# Substitutions in an antibody Fv against an ESAT-6-like protein

The target was an ESAT-6-like protein from Lachnospiraceae, or possibly one domain of it. Its site lay on helices, where hydrophobic side chains sat among charged and polar ones.

Target sequence: MAERMANNLESFNGDIDEYRVHLQQLTDHFNEMITHMSELNSMWEGEAHNDFLSTFEVDKSKTFAMLDDFKKVLSELEFAHTEYSQCENNISNMIEEMSV

Starting antibody Fv: VH: QVQLVQSGAEVKKPGSSVKVSCKSSGGSFKNLGISWVRQAPGQGLDWMGGIYIVFGSTAYAQKFQGRVTISADIFSNTAYMELNSLTSEDTAVYFCARMKMGDLDVVMDVWGQGTTVTVSS VL: QSALTQPPAVSGTPGQRVTISCSGSDSDVGYLDINWYQQFPGTAPKLLIYSNNKRHSVVPDRFSGSKSGTSASLAISGLQSEDEAEYYCAAFDGRYEVWVFGGGTQLTVL

Predicted starting complex, target first:
Amino acid sequence: MAERMANNLESFNGDIDEYRVHLQQLTDHFNEMITHMSELNSMWEGEAHNDFLSTFEVDKSKTFAMLDDFKKVLSELEFAHTEYSQCENNISNMIEEMSV
Amino acid sequence: QVQLVQSGAEVKKPGSSVKVSCKSSGGSFKNLGISWVRQAPGQGLDWMGGIYIVFGSTAYAQKFQGRVTISADIFSNTAYMELNSLTSEDTAVYFCARMKMGDLDVVMDVWGQGTTVTVSS
Amino acid sequence: QSALTQPPAVSGTPGQRVTISCSGSDSDVGYLDINWYQQFPGTAPKLLIYSNNKRHSVVPDRFSGSKSGTSASLAISGLQSEDEAEYYCAAFDGRYEVWVFGGGTQLTVL
């Protein structure tokens, strides 16, 4: 029981870390897009450019909202991992006290 | 290294308007955008609004909605904040700050020196 | 009222560790990532901590940040007299693309 719980906690922590890496990759790609748009904006004016900006404005807003949602999920997972780890420590301490 | 240089101090009468500039030096606007934050004497930081320069869009704090206009000129690397219908309660130091992506969030990593606006009759 | 709550003042003596708390009032703001800004009198704020716990460049490692649930904390170890300043927590709310600032905490070094 305790050994399975410890192994599940390590696997759970690994999944949380992988999730965080994927969010960082999303943010990195978003930063690359911002850089490219900055370059295009310096070379491009007019009605077609304004239409392009309006489309990317929607994508920006969706990206920010999505990042907030994903970070909330990440925070909840990290909190759950912490609570399970504390529970495991409390159980381990109780077992040691019984052995003495 | 990017620096933000703001226009000089202003003394204004009630009912008038003020327009503060914020120029990026050491490079062009290669950032997410510019925020404007003010601080009245002895008070905390009060976010007014910002412009997402790359996307050409703005957002404003509800408190300033209808009184503030934020704009930018990409070719001069300058952002502007105009506040209308001034009262003595608008006496403050006005800061601009660069917004960029941090890790998973937006940060204000470079700040201007501040512009003191005094509103008196 | 700010949706981010800070104590108005904290104090400590040189060499001690002090903490400054920042708590969100609900799930709308409480789960946002927290930035910390330092401001000396008569100067602009400067970024210390972003993404809850990452130090901005050139910030000494005796400054650290943490967050658990809706509660964030800035810790300053090895307190020095030059740390006497005002400290603000802040968050970007991506849903509305606006910023929320805490009320600020004045740190006094005795």

All structures were predicted, and effects on binding were computed from them rather than measured. Residues are numbered sequentially along each chain, not by an antibody scheme.

In the starting model, CDR-H2 lay against target Met37, Phe56 and Lys60, CDR-H3 reached Leu23, Phe30 and Phe64, and the light chain faced the stretch from Lys60 to Ser75. Each variant was made from, and compared with, the best design so far, called the incumbent.

## The light-chain loops, CDR-H2 and CDR-H3

Light-chain Y31T + E97I gave what was likely a far poorer binder than the starting design. In CDR-L1, Tyr31 had rested on target Lys72 and Ser75. In CDR-L3, Glu97 had formed a salt bridge with target Lys60 and a hydrogen bond with Ser61, neither of which an isoleucine side chain can make. No reliable complex was predicted, and the two effects could not be separated.

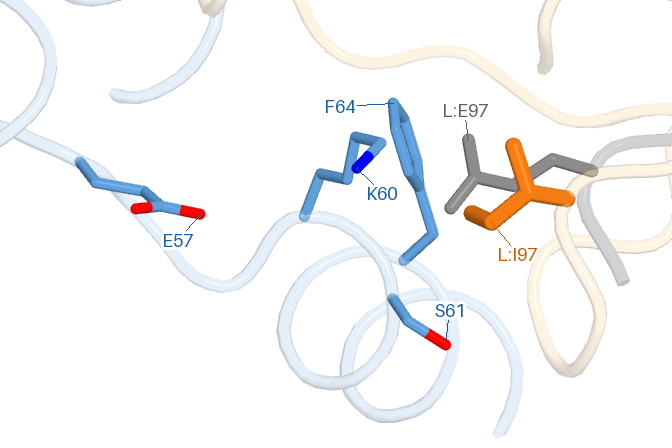
Light-chain E97I, with the old side chain in gray, the new one in orange, and target Glu57, Lys60, Ser61 and Phe64 in blue. Here and below, any dashes link polar atoms that lie close in one sampled model; the text follows the consensus of the predictions, so the two can differ.

Bearing heavy-chain Y52D + L104I, the Fv was predicted to bind less strongly. Tyr52 of CDR-H2 had leaned on target Lys60, while Leu104 of CDR-H3 had touched target Leu23 and made a backbone hydrogen bond with Lys71. The variant could not be placed with confidence, so its new contacts were unknown.

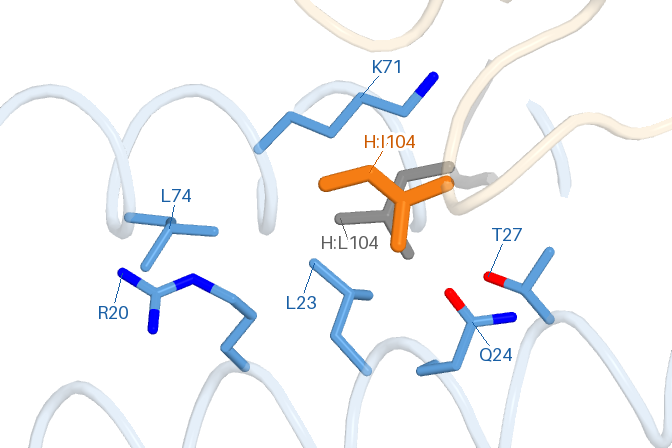
Heavy-chain L104I near target Leu23, Gln24, Lys71 and Leu74.

With heavy-chain D103Y in place, the modelled target was engaged about as well as by the incumbent. Asp103 had hydrogen-bonded to target Gln24 and, through a backbone bond, to Thr27. Tyrosine stayed against Gln24 and formed a backbone bond there, but the Thr27 bond and some packing elsewhere disappeared. The exchange appeared roughly even and was not kept.

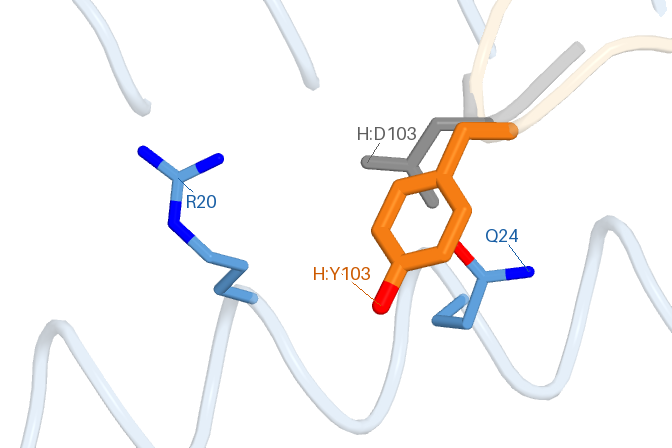
Heavy-chain D103Y beside target Arg20 and Gln24.

The heavy-chain L104Q + light-chain D33E + G94S variant was expected to lose much of its affinity. Heavy-chain Leu104 and light-chain Asp33 had both met target Lys71, the latter through a salt bridge, and light-chain Gly94 had made a backbone hydrogen bond with target Asp68. Disturbing these neighbouring contacts may have been costly, but no trustworthy structure emerged to show how.

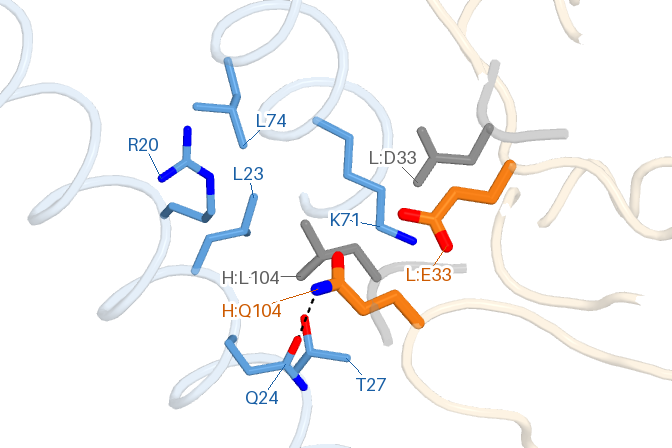
Heavy-chain L104Q + light-chain D33E near target Leu23, Gln24 and Lys71.

Carrying heavy-chain S57W + light-chain Y31W, the Fv formed a stronger predicted interaction than the incumbent. Heavy-chain Ser57 had touched target Glu57 and hydrogen-bonded to Lys60, whereas tryptophan spread over Leu53, Phe56, Glu57 and Lys60. Light-chain Trp31 retained target Lys72 and Ser75 and added Glu76. The broad indole rings plausibly covered more nonpolar surface, including the aliphatic stems of charged residues, though neither was tested alone. Both were carried forward.

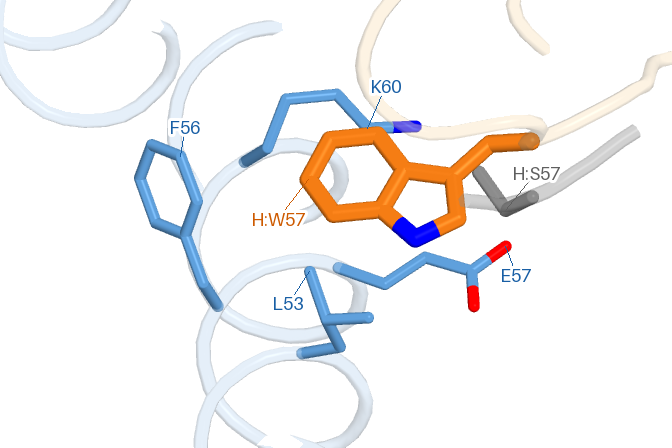
Heavy-chain S57W with target Leu53, Phe56, Glu57 and Lys60.

Heavy-chain W57N + light-chain W31H + G94N likely made a far poorer binder than the new incumbent. Both tryptophans gave way to smaller, more polar residues, and the glycine bonded to target Asp68 acquired a side chain. Reduced surface coverage was a reasonable explanation, but the predicted complex was too uncertain to confirm it.

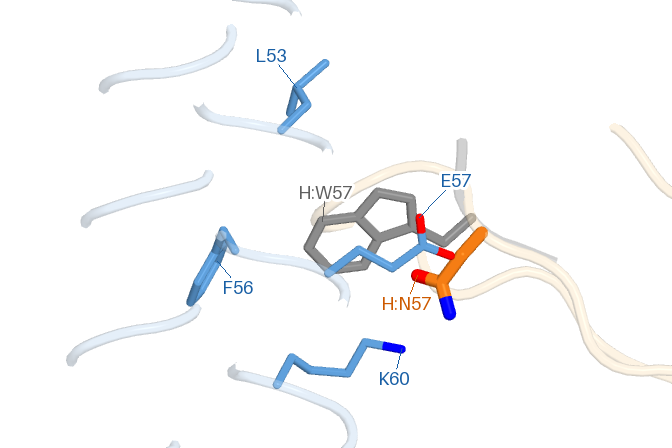
Heavy-chain W57N, laid onto the earlier design's pose, with target Leu53, Phe56, Glu57 and Lys60.

Bearing heavy-chain Y52D alone, the Fv was computed to bind less strongly. In the incumbent, Tyr52 lay against target Lys60 and Phe64. Aspartate formed a salt bridge with Lys60 but no longer reached Phe64. The result suggested that aromatic packing was worth more here than a charge pair, which must pay for shedding water.

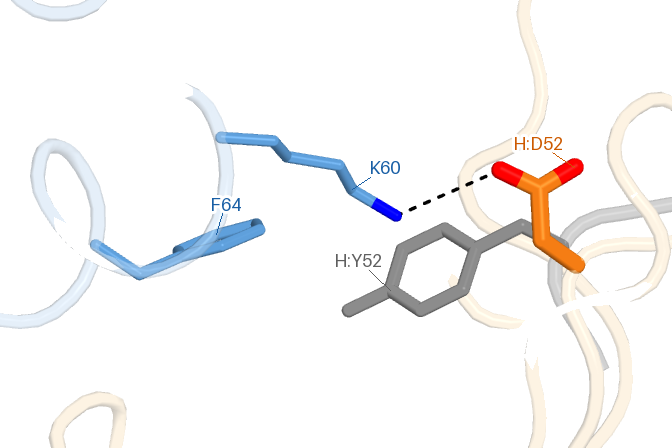
Heavy-chain Y52D beside target Lys60 and Phe64.

## The light chain around target Asp68

With light-chain L32N + D93T in place, predicted engagement was far worse than with the incumbent. Leu32 had only grazed target Asp68, and asparagine grazed Asp68 and Lys71. Threonine removed the like charge that Asp93 had held near Asp68, which would ordinarily help. However, light-chain Trp31 lost its packing against target Ser75 and Glu76, and heavy-chain Tyr52 left target Phe64, so a wider shift may have outweighed any relief.

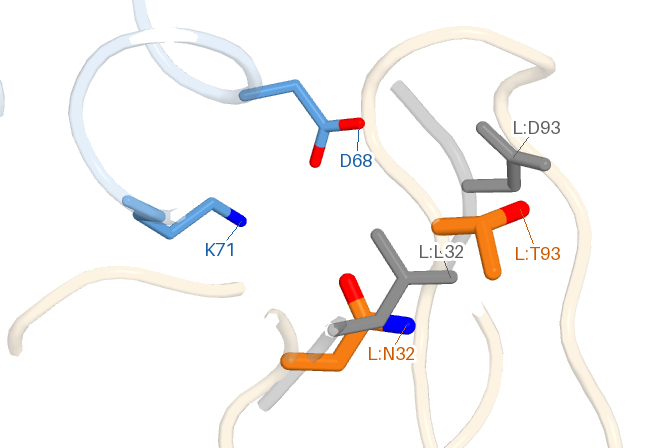
Light-chain L32N + D93T near target Asp68 and Lys71.

The heavy-chain D105Y + light-chain R95I variant was predicted to suffer a large loss of affinity. Asp105 had made glancing contact with target Lys71, and Arg95 had formed a backbone hydrogen bond with target Asp68. Each substitution removed a charge complementary to the nearby surface, a possible cause that could not be checked without a dependable structure.

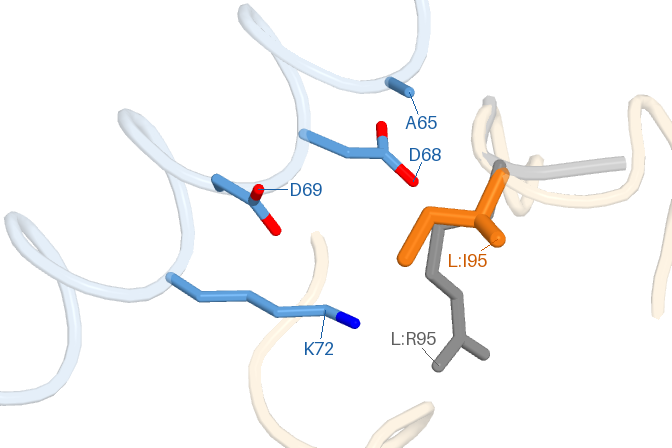
Light-chain R95I with target Ala65, Asp68, Asp69 and Lys72.

Carrying heavy-chain K30I + light-chain G94M, the Fv formed a weaker modelled interaction. Lys30 had brushed target Thr35, while isoleucine found no lasting contact. Met94 reached target Phe64 but gave up the glycine's backbone bond to Asp68. Heavy-chain Val106 and light-chain Phe92 both lost contact with Phe64, so methionine may have displaced existing packing.

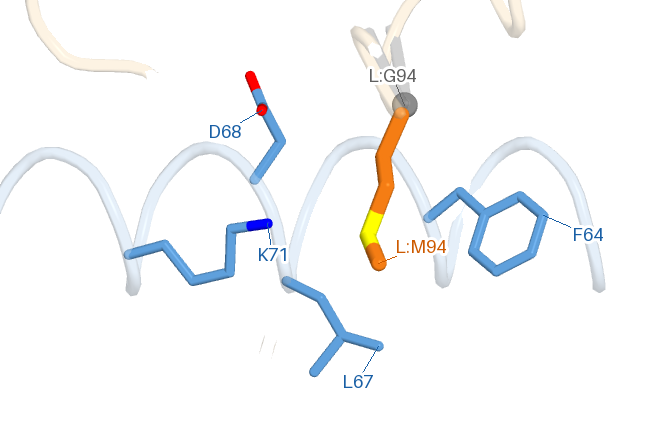
Light-chain G94M near target Phe64, Leu67, Asp68 and Lys71.

## CDR-H3 and its neighbouring loops

Heavy-chain L104Q alone likely produced a far poorer binder. Leucine had lain against target Leu23 and Gln24, with a backbone hydrogen bond to Lys71, and the glutamine variant had no well-defined binding mode. This isolated substitution suggested that a polar amide was a poor match for the surface around Leu23.

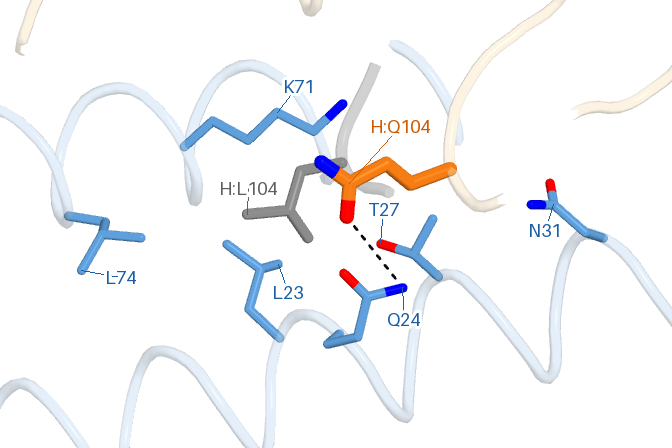
Heavy-chain L104Q among target Leu23, Gln24, Lys71 and Leu74.

Bearing heavy-chain D103Y, the Fv was now predicted to bind more strongly. In this incumbent, aspartate offered only a backbone hydrogen bond with target Gln24. Tyrosine kept that bond and added packing against Gln24, while heavy-chain Met101 gained target Thr27 and Phe30, and heavy-chain Trp57 hydrogen-bonded to target Glu57. The same substitution had been neutral in the starting design, perhaps because aspartate had more contacts to lose there. Tyr103 was carried forward.

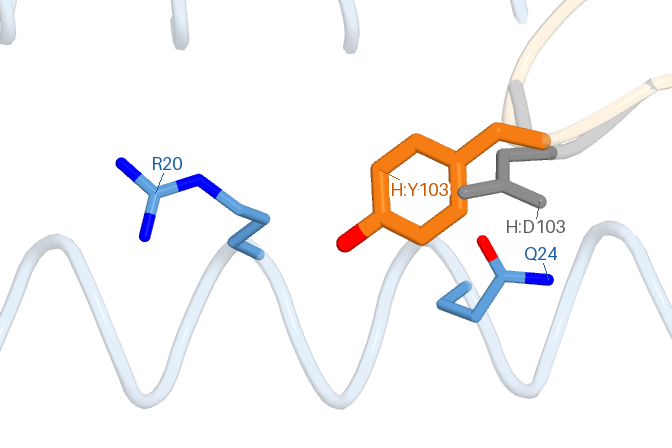
Heavy-chain D103Y with target Arg20 and Gln24.

With heavy-chain L104I + light-chain W99H in place, the computed engagement was worse than the incumbent's. Isoleucine still touched target Leu23 and Lys71 but lost Gln24 and the backbone bond to Lys71, and heavy-chain Met101 withdrew from target Thr27 and Phe30. Neither tryptophan nor histidine at light-chain position 99 contacted the target consistently, so any effect there was presumably indirect.

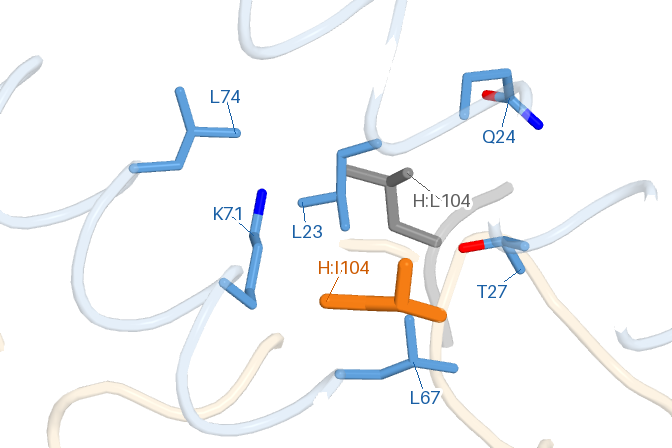
Heavy-chain L104I near target Leu23, Gln24, Leu67 and Lys71.

The heavy-chain W57K + L104N + light-chain E97F variant was expected to lose affinity sharply. It replaced the ring beside target Lys60 with a like charge, put an amide where leucine had met target Leu23, and removed the carboxylate bonded to target Lys60 and Ser61. Any of these could have contributed, and no credible complex was obtained.

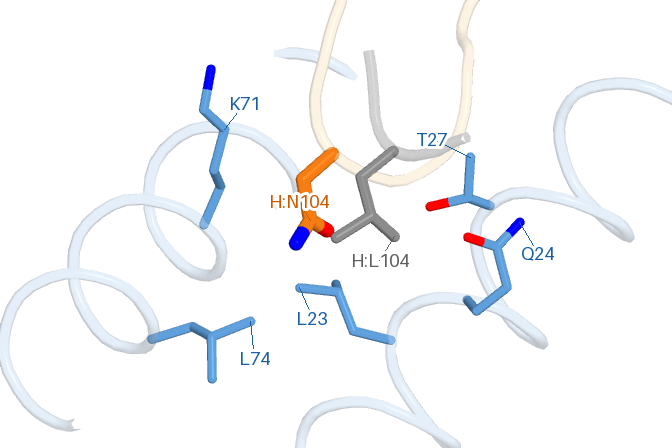
Heavy-chain L104N among target Leu23, Gln24, Thr27 and Lys71.

## The loops surrounding target Phe64

Carrying heavy-chain Y52L, the Fv formed a weaker predicted interaction. Leucine preserved the tyrosine's contact with target Lys60 but not with Phe64, which heavy-chain Met101 also lost. Together with the aspartate result, this implied that the ring's reach or flat shape mattered, and that hydrophobicity alone was insufficient.

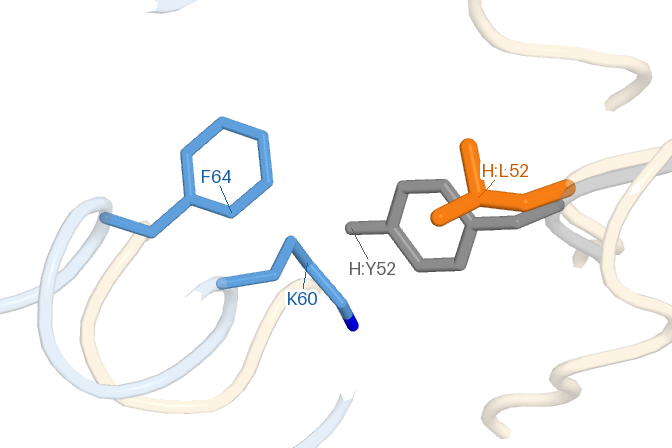
Heavy-chain Y52L beside target Lys60 and Phe64.

Heavy-chain K30S + L104I + light-chain D93M gave what was likely a better binder than the incumbent. Heavy-chain position 30 had no persistent contact before or after, and Ile104 reproduced the leucine's contacts with target Leu23, Gln24 and Lys71. Met93 only skimmed target Asp68 but removed the negative charge beside it, while light-chain Leu32 settled onto Asp68 and light-chain Arg95 onto target Ala65. Relief of repulsion was a plausible cause, but it was not isolated, and the earlier variant containing D93T had fared far worse. All three substitutions were carried forward.

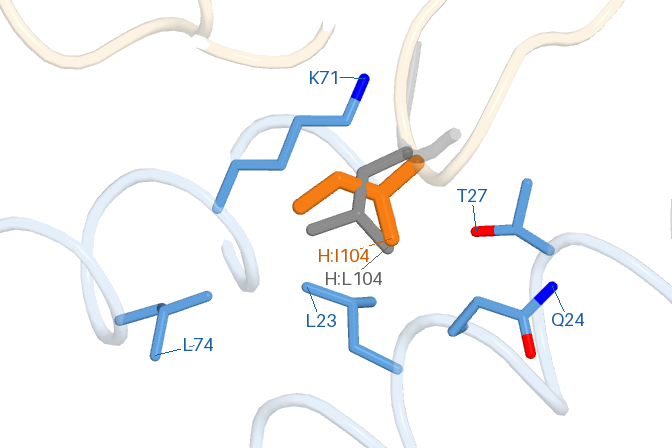
Heavy-chain L104I with target Leu23, Gln24, Lys71 and Leu74.

Bearing heavy-chain W57I + M101N, the Fv was modelled as binding far less strongly. Ile57 still touched target Phe56, Glu57 and Lys60 but lacked the hydrogen bond to Glu57. Met101 had spanned target Thr27, Phe30, Asn31 and Phe64, whereas asparagine only hydrogen-bonded to Asn31. Losing a flexible nonpolar link between two phenylalanines probably mattered, although the substitutions were not separated.

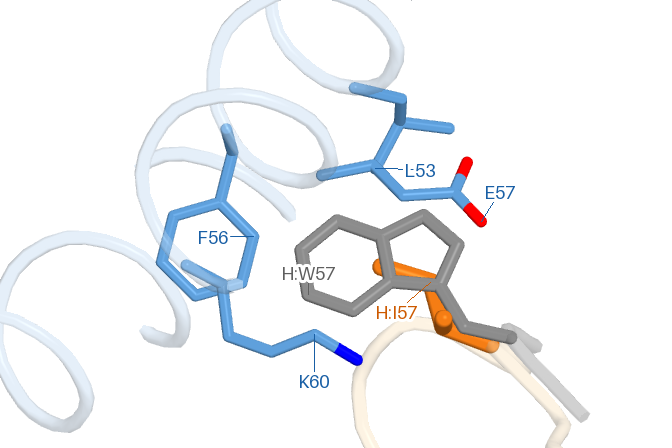
Heavy-chain W57I near target Leu53, Phe56, Glu57 and Lys60.

With light-chain L32Y + R95L in place, the target was predicted to be engaged far worse. Leu32 had rested on target Asp68 and Lys71. Arg95 had touched target Ala65, made a backbone bond with Asp68 and formed a salt bridge with Asp69. Leucine could not supply that charge, and tyrosine may have been too bulky, but the variant's placement was too uncertain to tell.

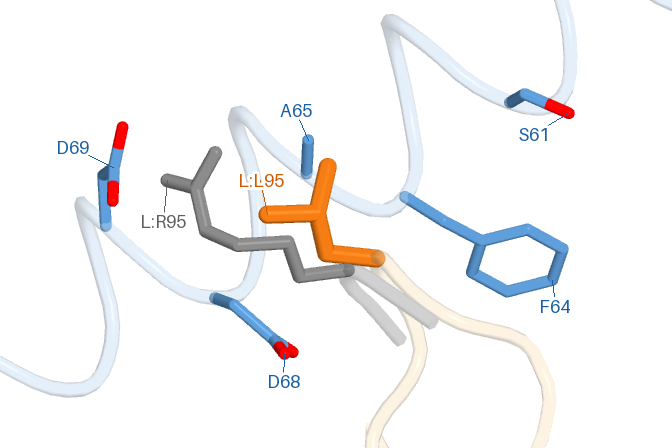
Light-chain R95L, laid onto the earlier design's pose, with target Ala65, Asp68 and Asp69.

## The whole interface

The best design overall carried heavy-chain K30S + S57W + D103Y + L104I and light-chain Y31W + D93M. It was predicted to bind far better than the starting design, and its interface was modelled with moderate confidence.

Final antibody Fv: VH: QVQLVQSGAEVKKPGSSVKVSCKSSGGSFSNLGISWVRQAPGQGLDWMGGIYIVFGWTAYAQKFQGRVTISADIFSNTAYMELNSLTSEDTAVYFCARMKMGYIDVVMDVWGQGTTVTVSS VL: QSALTQPPAVSGTPGQRVTISCSGSDSDVGWLDINWYQQFPGTAPKLLIYSNNKRHSVVPDRFSGSKSGTSASLAISGLQSEDEAEYYCAAFMGRYEVWVFGGGTQLTVL

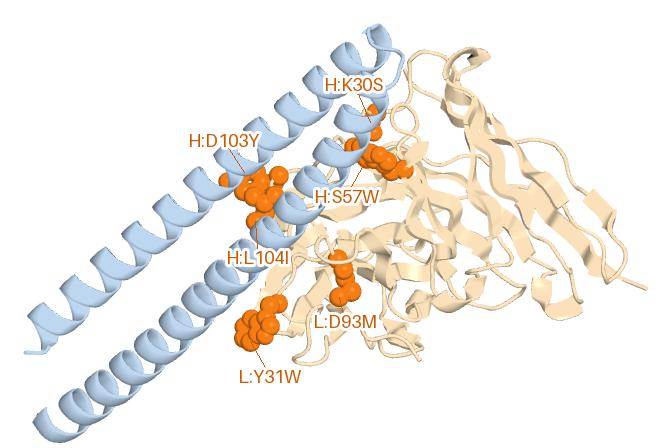
The whole final complex, with the target in pale blue, the binder in pale orange and side chains that differ from the start as orange spheres.

In the heavy chain, the predictions favored aromatic and aliphatic side chains laid along the helices. In CDR-H2, Tyr52 met target Lys60, Phe55 covered target Met37, Leu53 and Phe56, and Trp57 lay across target Phe56, Glu57 and Lys60. In CDR-H3, Met101 linked target Phe30 and Phe64, Tyr103 met target Arg20 and Gln24, and leucine or, depending on context, isoleucine at position 104 suited target Leu23.

In the light chain, the favored design had a large aromatic at position 31 over target Lys72 to Phe79, and Leu32, uncharged Met93 and Gly94 around target Asp68. Its complementary charges were Arg95 for target Asp69 and Glu97 for target Lys60. These preferences were less certain because they all came from combined substitutions.

The predictions argued most directly against a polar residue at heavy-chain position 104 and against trading heavy-chain Tyr52 for a smaller side chain, even one that gained a salt bridge. Combined variants also disfavored enlarging light-chain Gly94, shrinking the introduced tryptophans, making heavy-chain Met101 polar and removing the charges of light-chain Arg95 or Glu97.